# Antibody substitutions against a Nematocida sulfhydryl oxidase

The target was a sulfhydryl oxidase from Nematocida: MNIFSQGKEKPGLSQKEKAEVGRSTWNLLHAIARRYPDTPSKKEQKAVYDLFESLHILYPCKPCASSISAFKKSNLLRAQNRSSLIFSFCEFHNWINIKLNKPRIDCTAFTEAELNPGITHSHSKFISTIKTRIISIIHQIKSIL

The starting antibody Fv, numbered sequentially along each chain, was: VH: QVQLQQSGAELVRPGTSVKISCKASGYIFRPFGMGWVKQRPGHGLEWIGDIIPLLGKPNYNEKFKGKATLTADTSSSTAYMQLSSLTSEDSAVYFCATESFRSEYWGQGTTLTVSS VL: DIQMTQSSSSFSVSLGDRTTITCKASEDIYYALAWFQQKPGNAPRLLISGASNLQTGVPSRFSGSGSGKDYTLSITSLQTEDVATYYCQQTFSKPFTFGGGTKLEIK

Predicted structure:
Amino acid sequence: MNIFSQGKEKPGLSQKEKAEVGRSTWNLLHAIARRYPDTPSKKEQKAVYDLFESLHILYPCKPCASSISAFKKSNLLRAQNRSSLIFSFCEFHNWINIKLNKPRIDCTAFTEAELNPGITHSHSKFISTIKTRIISIIHQIKSIL
Amino acid sequence: QVQLQQSGAELVRPGTSVKISCKASGYIFRPFGMGWVKQRPGHGLEWIGDIIPLLGKPNYNEKFKGKATLTADTSSSTAYMQLSSLTSEDSAVYFCATESFRSEYWGQGTTLTVSS
Amino acid sequence: DIQMTQSSSSFSVSLGDRTTITCKASEDIYYALAWFQQKPGNAPRLLISGASNLQTGVPSRFSGSGSGKDYTLSITSLQTEDVATYYCQQTFSKPFTFGGGTKLEIK
Repeated sequence: MNIFSQGKEKPGLSQKEKAEVGRSTWNLLHAIARRYPDTPSKKEQKAVYDLFESLHILYPCKPCASSISAFKKSNLLRAQNRSSLIFSFCEFHNWINIKLNKPRIDCTAFTEAELNPGITHSHSKFISTIKTRIISIIHQIKSIL
Repeated sequence: QVQLQQSGAELVRPGTSVKISCKASGYIFRPFGMGWVKQRPGHGLEWIGDIIPLLGKPNYNEKFKGKATLTADTSSSTAYMQLSSLTSEDSAVYFCATESFRSEYWGQGTTLTVSS
Repeated sequence: DIQMTQSSSSFSVSLGDRTTITCKASEDIYYALAWFQQKPGNAPRLLISGASNLQTGVPSRFSGSGSGKDYTLSITSLQTEDVATYYCQQTFSKPFTFGGGTKLEIK
């Protein structure tokens, strides 16, 4: 008779699983904020708070879920416009990174960049990559001839 | 130190326009909203609208559409509110206020008196 | 528009006592509520944001609570400098409407 299995809870996520879920969660949150309307409806604003309520309940890491709840109830979660949501999610990410001894980001600078992307290094790098591929193709053609 | 410095008191005639300025210092002006508030005795505080200087598109309380025009000049860190077709109902103190989620800083107020 | 109602226009309270000021929203505002103090001739001063977050430099005798539609500003150990008008403001949905104000007086 096995008597030591009484009251066992399921194992939590492995360290690798936590990292993957965390990265995916951040990617989703920042994508949501980047595309959030500049003048959101009440329904869209409610949806942000409902998202964090659902994450608080369902997130597969209890300490992480507590952090989500605290953030939702704090002045840090602001969904009244895109600028506020970008900044809020950046500050939340920083708060978590500090707890994890990771570098912090200047969220004011980050918000400004997200609002006005303009011509960036990523854009320049993309154009440069296309030019390099065209030049390589031309070079291959010349070497055959 | 964040500071919002508003332009001085205005005494104007009905039917004219006025432009109130709000110069920000010690505050990152471009990415965050600047709101405007009207205060009259007996009417409390009324939110007029806001503008995010980087985006340049204002949002208005419906009550103030056609009355107020909000603009911002990012090079001078100055927000502006123009009030048009002035009547005695526009006599009030007008405030600018930051809409940063960490803190909210208010200008000193600009008294507008519309008098015949 | 979300209507904000402060049920009492004024209170008279003794020094050192506790008082509460209530603010009711016409719909859920999800903790997006600010409390302001205003003295005559001055701009409003932010006391509390996000329903309960005490601002830097505001005395600890001030506190905020509430959820949904119903929010409360509490002042303990009332001081003479607390004589002012107090406003709530919802910051959930534009236009960011204010309550009508509550004037606090000392007996």

All structures and outcomes described here were predicted by computation, and none was measured.

## The rim of the interface

Step 1 combined heavy N59K with light Y30M, and this binder was predicted to hold the target far worse than the template, meaning the best design so far. Heavy N59 in CDR-H2 had hydrogen-bonded to target T39, while light Y30 in CDR-L1 had rested against target K46 and Y49. The variant had no reliable bound structure. Losing either the hydrogen bond or the aromatic ring could have been responsible.

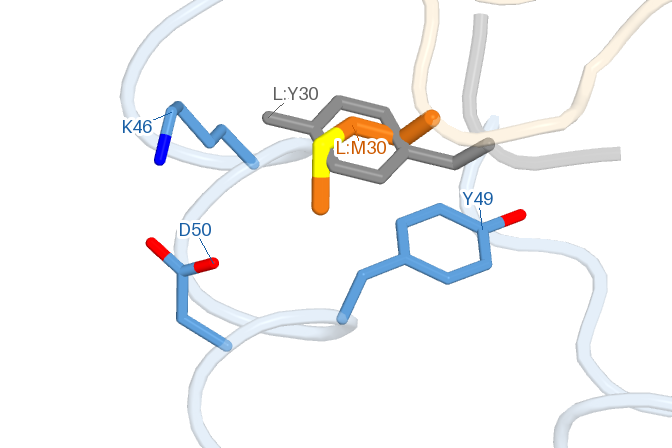
Light Y30M beside target K46, Y49 and D50, with the old side chain gray, the new one orange and target residues blue. Only one of the repeated predictions is pictured each time, with dashes for its possible hydrogen bonds; the text follows the consensus of the predictions, so the two can differ.

Swapped into the template in step 2, heavy R30K left predicted binding about the same. This CDR-H1 arginine had lain against target E112 and formed a salt bridge with it, whereas the shorter lysine only grazed it. New contacts may have compensated: heavy P31 and F32 reached target T111, and light N53 hydrogen-bonded to the backbone of target S74. The arginine stayed.

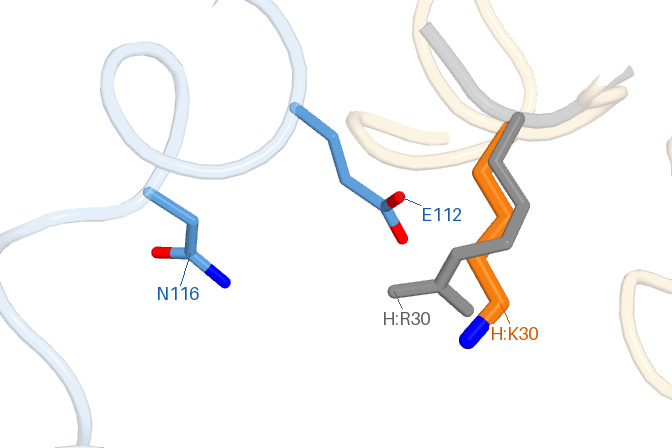
Heavy R30K near target E112 and N116.

## The light chain and target residues 46 to 81

The step 3 variant carried light Y30F and light G50P, and was modelled as neither a stronger nor a weaker binder than the template. Phenylalanine kept the ring contacts with target K46 and Y49. In CDR-L2, light G50 had skimmed target K73 and N75; proline settled against N75, while light Y31 lost its contact with target K73. Neither substitution was kept.

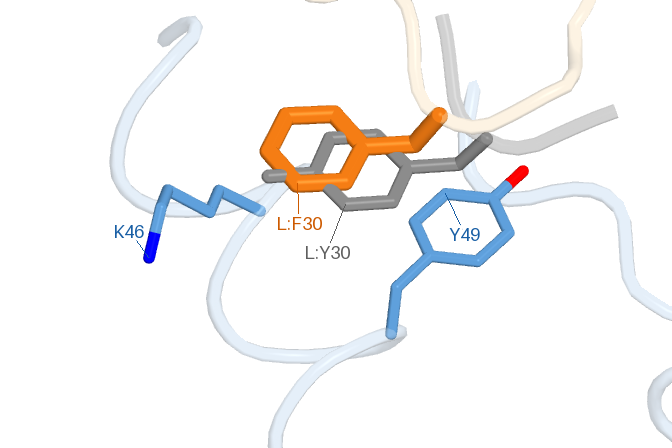
Light Y30F against target K46 and Y49.

The binder bearing light K94Y, in step 4, was predicted to grip the target better than the template. The CDR-L3 lysine had hardly reached target Q80 and N81. Tyrosine lay against Q80 and hydrogen-bonded to N81, and heavy F101 gained a contact with target S84. A broad ring with a polar tip probably suited these uncharged amides better than a flexible, charged chain. This variant became the template.

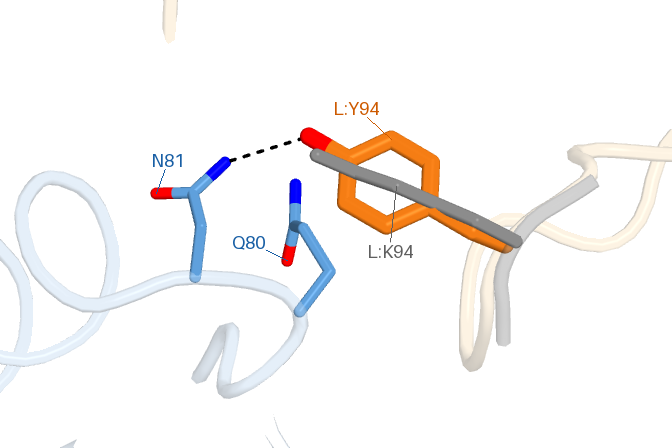
Light K94Y beside target Q80 and N81.

In step 5, light Y31Q made no real difference to computed binding. The CDR-L1 tyrosine had leaned on target K73, and glutamine turned to N75 instead. Light G50 and S52 gained hydrogen bonds to target N75, but light S49 lost touch with it, and heavy E99 and S100 lost backbone hydrogen bonds with target R78. Gains and losses apparently balanced, and the template kept its tyrosine.

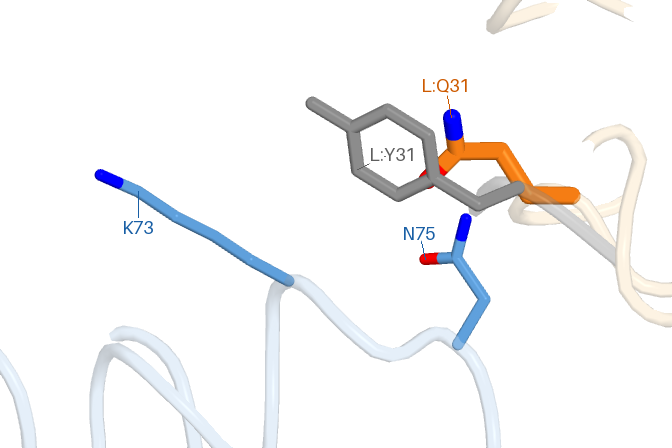
Light Y31Q near target K73 and N75.

Step 6 built heavy I28E and light G50W into the template, giving a much weaker predicted binder. Heavy I28 in CDR-H1 had touched target T108, and light G50 had sat just short of target K73, S74 and N75. No dependable pose emerged. Tryptophan may have crowded that stretch, or glutamate may have been a poor replacement for a nonpolar contact; the pair could not distinguish these explanations.

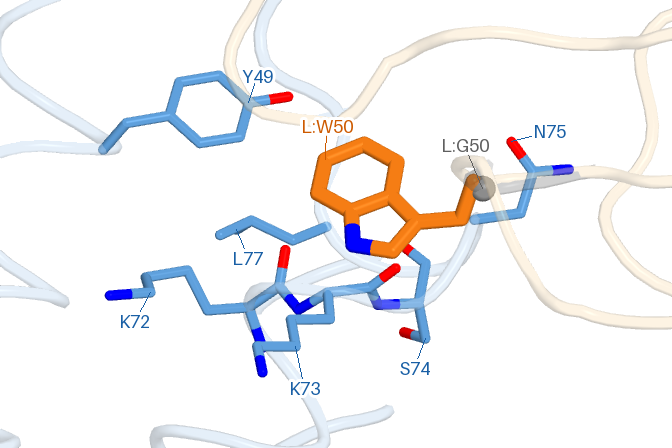
Light G50W, laid onto the earlier design's pose, near target Y49, K72, K73, S74, N75 and L77.

## Ring side chains on both chains

With heavy P31I and heavy F101G in step 7, the binder was expected to attach far less well than the template. Heavy P31 in CDR-H1 had made a backbone hydrogen bond to target S83 and touched T111 and E112. Heavy F101 in CDR-H3 had nestled among target L76, R78, S84 and F87, with its backbone bonded to N75. The variant could not be placed with confidence. Glycine removed a well-surrounded ring and isoleucine released a backbone constraint, so either was a plausible cause.

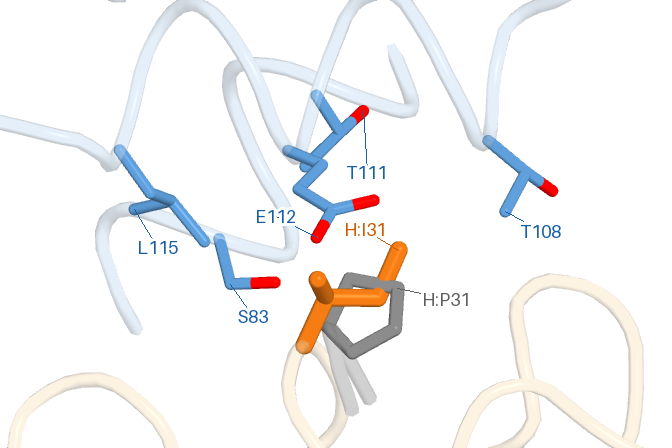
Heavy P31I near target S83, T108, T111, E112 and L115.

Introduced alone in step 8, light Y30R severely impaired predicted binding. The tyrosine's contacts with target K46 and Y49 gave way to an uncertain pose. Although acidic target D50 and E53 lay nearby, arginine would also have put positive charge beside K46. The site seemed to prefer a flat, neutral ring.

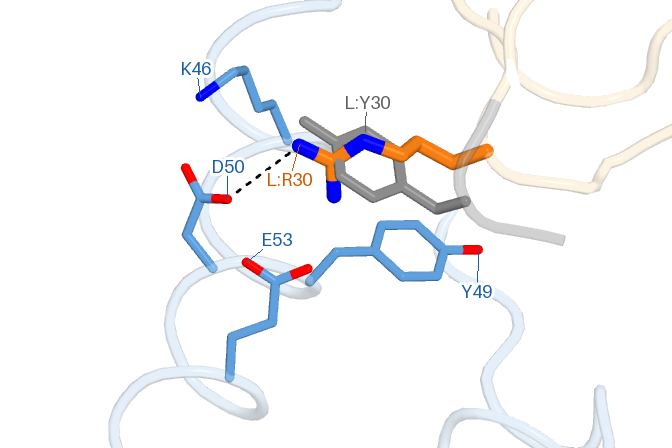
Light Y30R near target K46, Y49, D50 and E53.

The step 9 variant, light Y30F by itself, was computed to be about as strong a binder as the template. Phenylalanine again covered target K46 and Y49. Set beside the methionine and arginine variants, this suggested that the ring mattered and the hydroxyl was dispensable in this template. Tyrosine was retained.

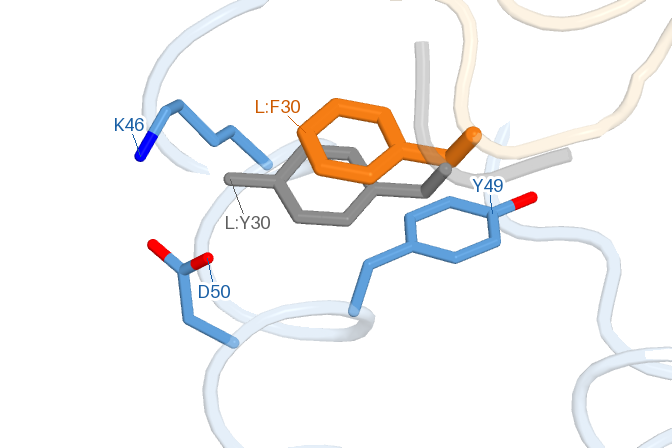
Light Y30F beside target K46, Y49 and D50.

In step 10, the binder bearing only heavy P31I was predicted to bind far worse than the template. No convincing pose replaced proline's arrangement against target S83, T111 and E112. Proline's ring restricts the backbone, and may have held CDR-H1 in position for the S83 hydrogen bond. This substitution was thus damaging enough on its own, leaving the cost of heavy F101G in step 7 unknown.

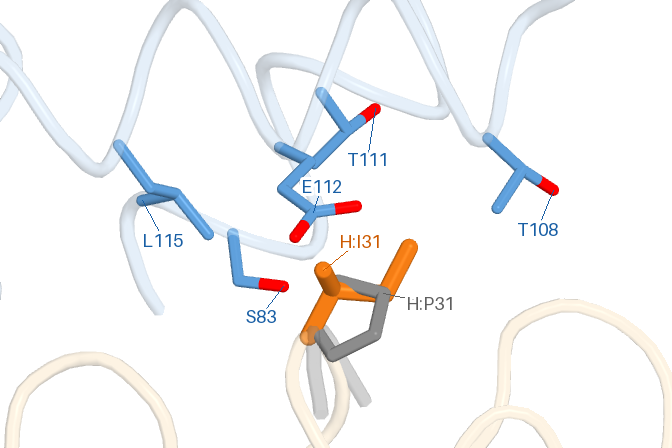
Heavy P31I beside target S83, T108, T111, E112 and L115.

## Around the target's 75 to 81 loop

Placed in the template together in step 11, heavy N59D and light G50L sharply reduced modelled binding. Heavy N59 by then only brushed target T39, as light G50 did target K73, S74 and N75. The variant's position on the target was unresolved. Leucine, like tryptophan, may have needed more room than compact proline. However, both variants altered at heavy N59 had also fared badly, so the blame could not be assigned.

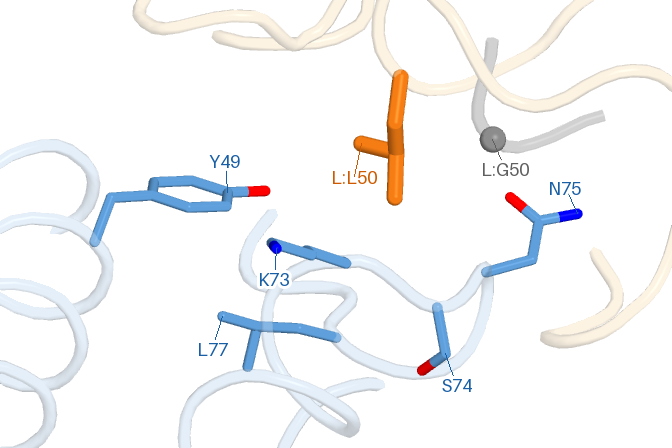
Light G50L near target Y49, K73, S74, N75 and L77.

Step 12 built heavy E99D and light A32P into the template, and the result was a far stronger predicted binder. In CDR-H3, heavy E99 had met target R78 through a backbone hydrogen bond, whereas the shorter aspartate formed a salt bridge with it. In CDR-L1, light A32 had made no steady contact, but proline fitted against target Y49 and R78.

Nearby, light E27 gained a salt bridge to target K46, light Y30 a hydrogen bond to target D50, and light Y31 a contact with target K72. Heavy S100 gave up its backbone bond with target R78. Better charge pairing and a firmer CDR-L1 could each have helped, but neither substitution was tested alone. Both entered the template.

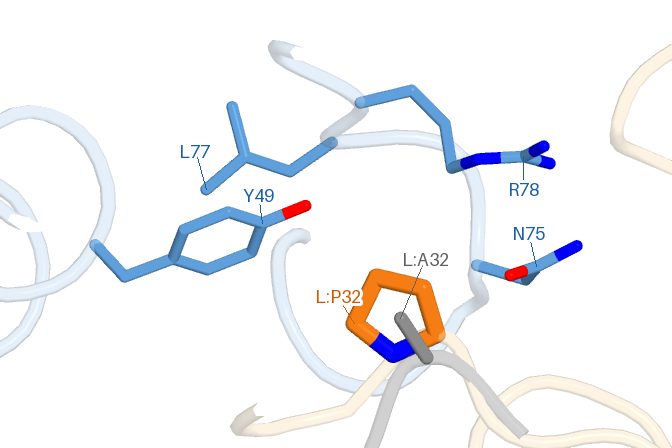
Light A32P near target Y49, N75, L77 and R78.

## CDR-L3 and the heavy-chain contacts near target S83

The binder bearing light F92P, in step 13, was predicted to hold on much more poorly than the template. This CDR-L3 phenylalanine had spanned target Q45, K46 and Y49 along one helix. With proline there was no trustworthy pose, probably because its small ring could not cover that surface or because it bent the loop.

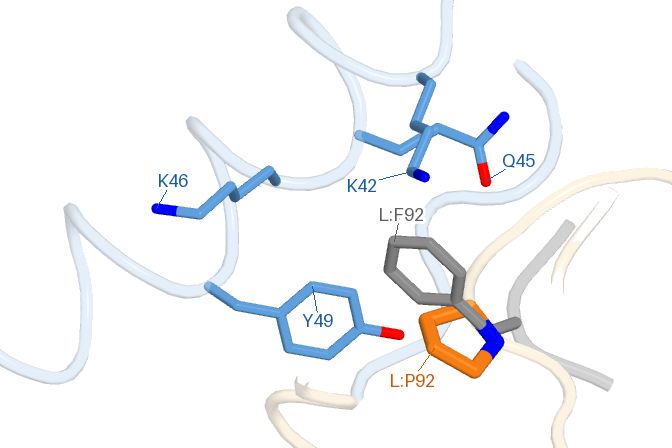
Light F92P near target K42, Q45, K46 and Y49.

Swapped in at step 14, heavy P31D greatly weakened predicted binding. Proline had been bonding through its backbone to target S83 and touching T111, and the aspartate variant found no settled pose. Negative charge near target E112 may have hurt, but neutral isoleucine had also been costly. The loss of proline's shape and rigidity was the simpler explanation for both.

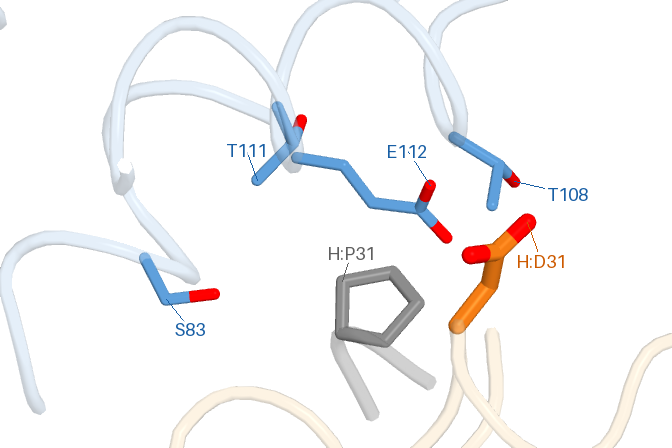
Heavy P31D, laid onto the earlier design's pose, near target S83, T108, T111 and E112.

The light S93N variant of step 15 was modelled as a far weaker binder than the template. The CDR-L3 serine had hydrogen-bonded to target Q45. Asparagine kept that bond and also pressed against target K42 and Q45, so the local contacts did not explain the drop. Elsewhere, light E27 lost its salt bridge to target K46, light Y30 its bond to target D50, and heavy F101 its backbone bond to target N75. The larger side chain may have nudged the whole binder out of register.

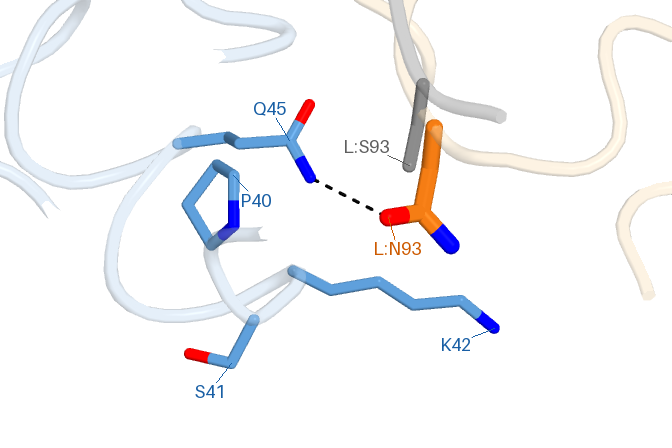
Light S93N beside target P40, S41, K42 and Q45.

In step 16, the binder bearing heavy F32M and heavy F101H was predicted to bind worse than the template. Methionine in CDR-H1 preserved heavy F32's contact with target F87 and added T108. Histidine only grazed target R78, S84 and F87, losing heavy F101's contact with L76 and backbone bond to N75. The salt bridge from light E27 to target K46 also disappeared. The smaller, more polar histidine was the likelier cause, though it was not isolated. Neither substitution was kept.

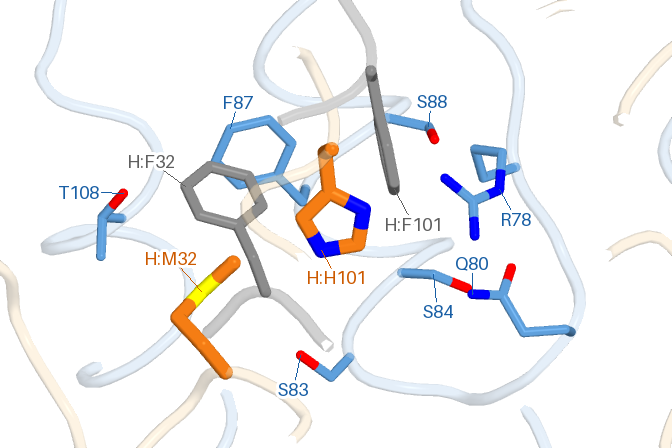
Heavy F101H and F32M near target R78, Q80, S83, S84, F87, S88 and T108.

## What the target asked of a binder

The best design came from step 12 and carried light K94Y, light A32P and heavy E99D. It was predicted to bind far better than the starting antibody, with a confidently modelled interface.

Its sequence was: VH: QVQLQQSGAELVRPGTSVKISCKASGYIFRPFGMGWVKQRPGHGLEWIGDIIPLLGKPNYNEKFKGKATLTADTSSSTAYMQLSSLTSEDSAVYFCATDSFRSEYWGQGTTLTVSS VL: DIQMTQSSSSFSVSLGDRTTITCKASEDIYYPLAWFQQKPGNAPRLLISGASNLQTGVPSRFSGSGSGKDYTLSITSLQTEDVATYYCQQTFSYPFTFGGGTKLEIK

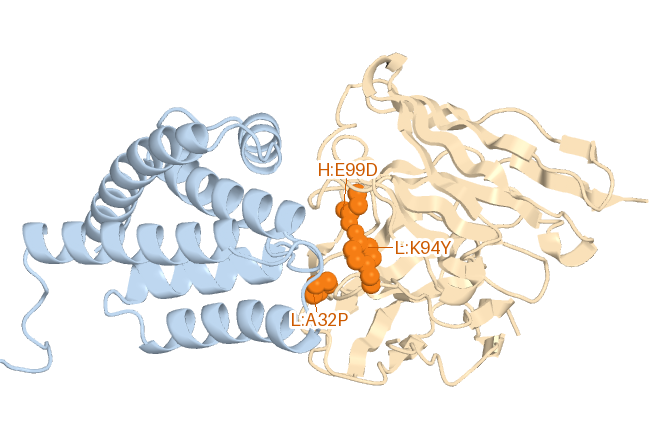
The whole final complex, with the target pale blue, the binder pale orange and the side chains that differ from the start as orange spheres.

The predictions favored aromatic rings at light 30 and 92 against target K46 and Y49, and tyrosine at light 94 against target Q80 and N81. Around target R78, they favored aspartate at heavy 99 together with proline at light 32. They also favored keeping proline at heavy 31, small serine at light 93 and, less certainly, phenylalanine at heavy 101. Heavy 30 tolerated lysine and light 31 tolerated glutamine, without gain.

The predictions argued against arginine at light 30, proline at light 92, asparagine at light 93, and isoleucine or aspartate at heavy 31. Bulky residues at light 50 and charges at heavy 28 or 59 remained suspect, having appeared only in paired substitutions.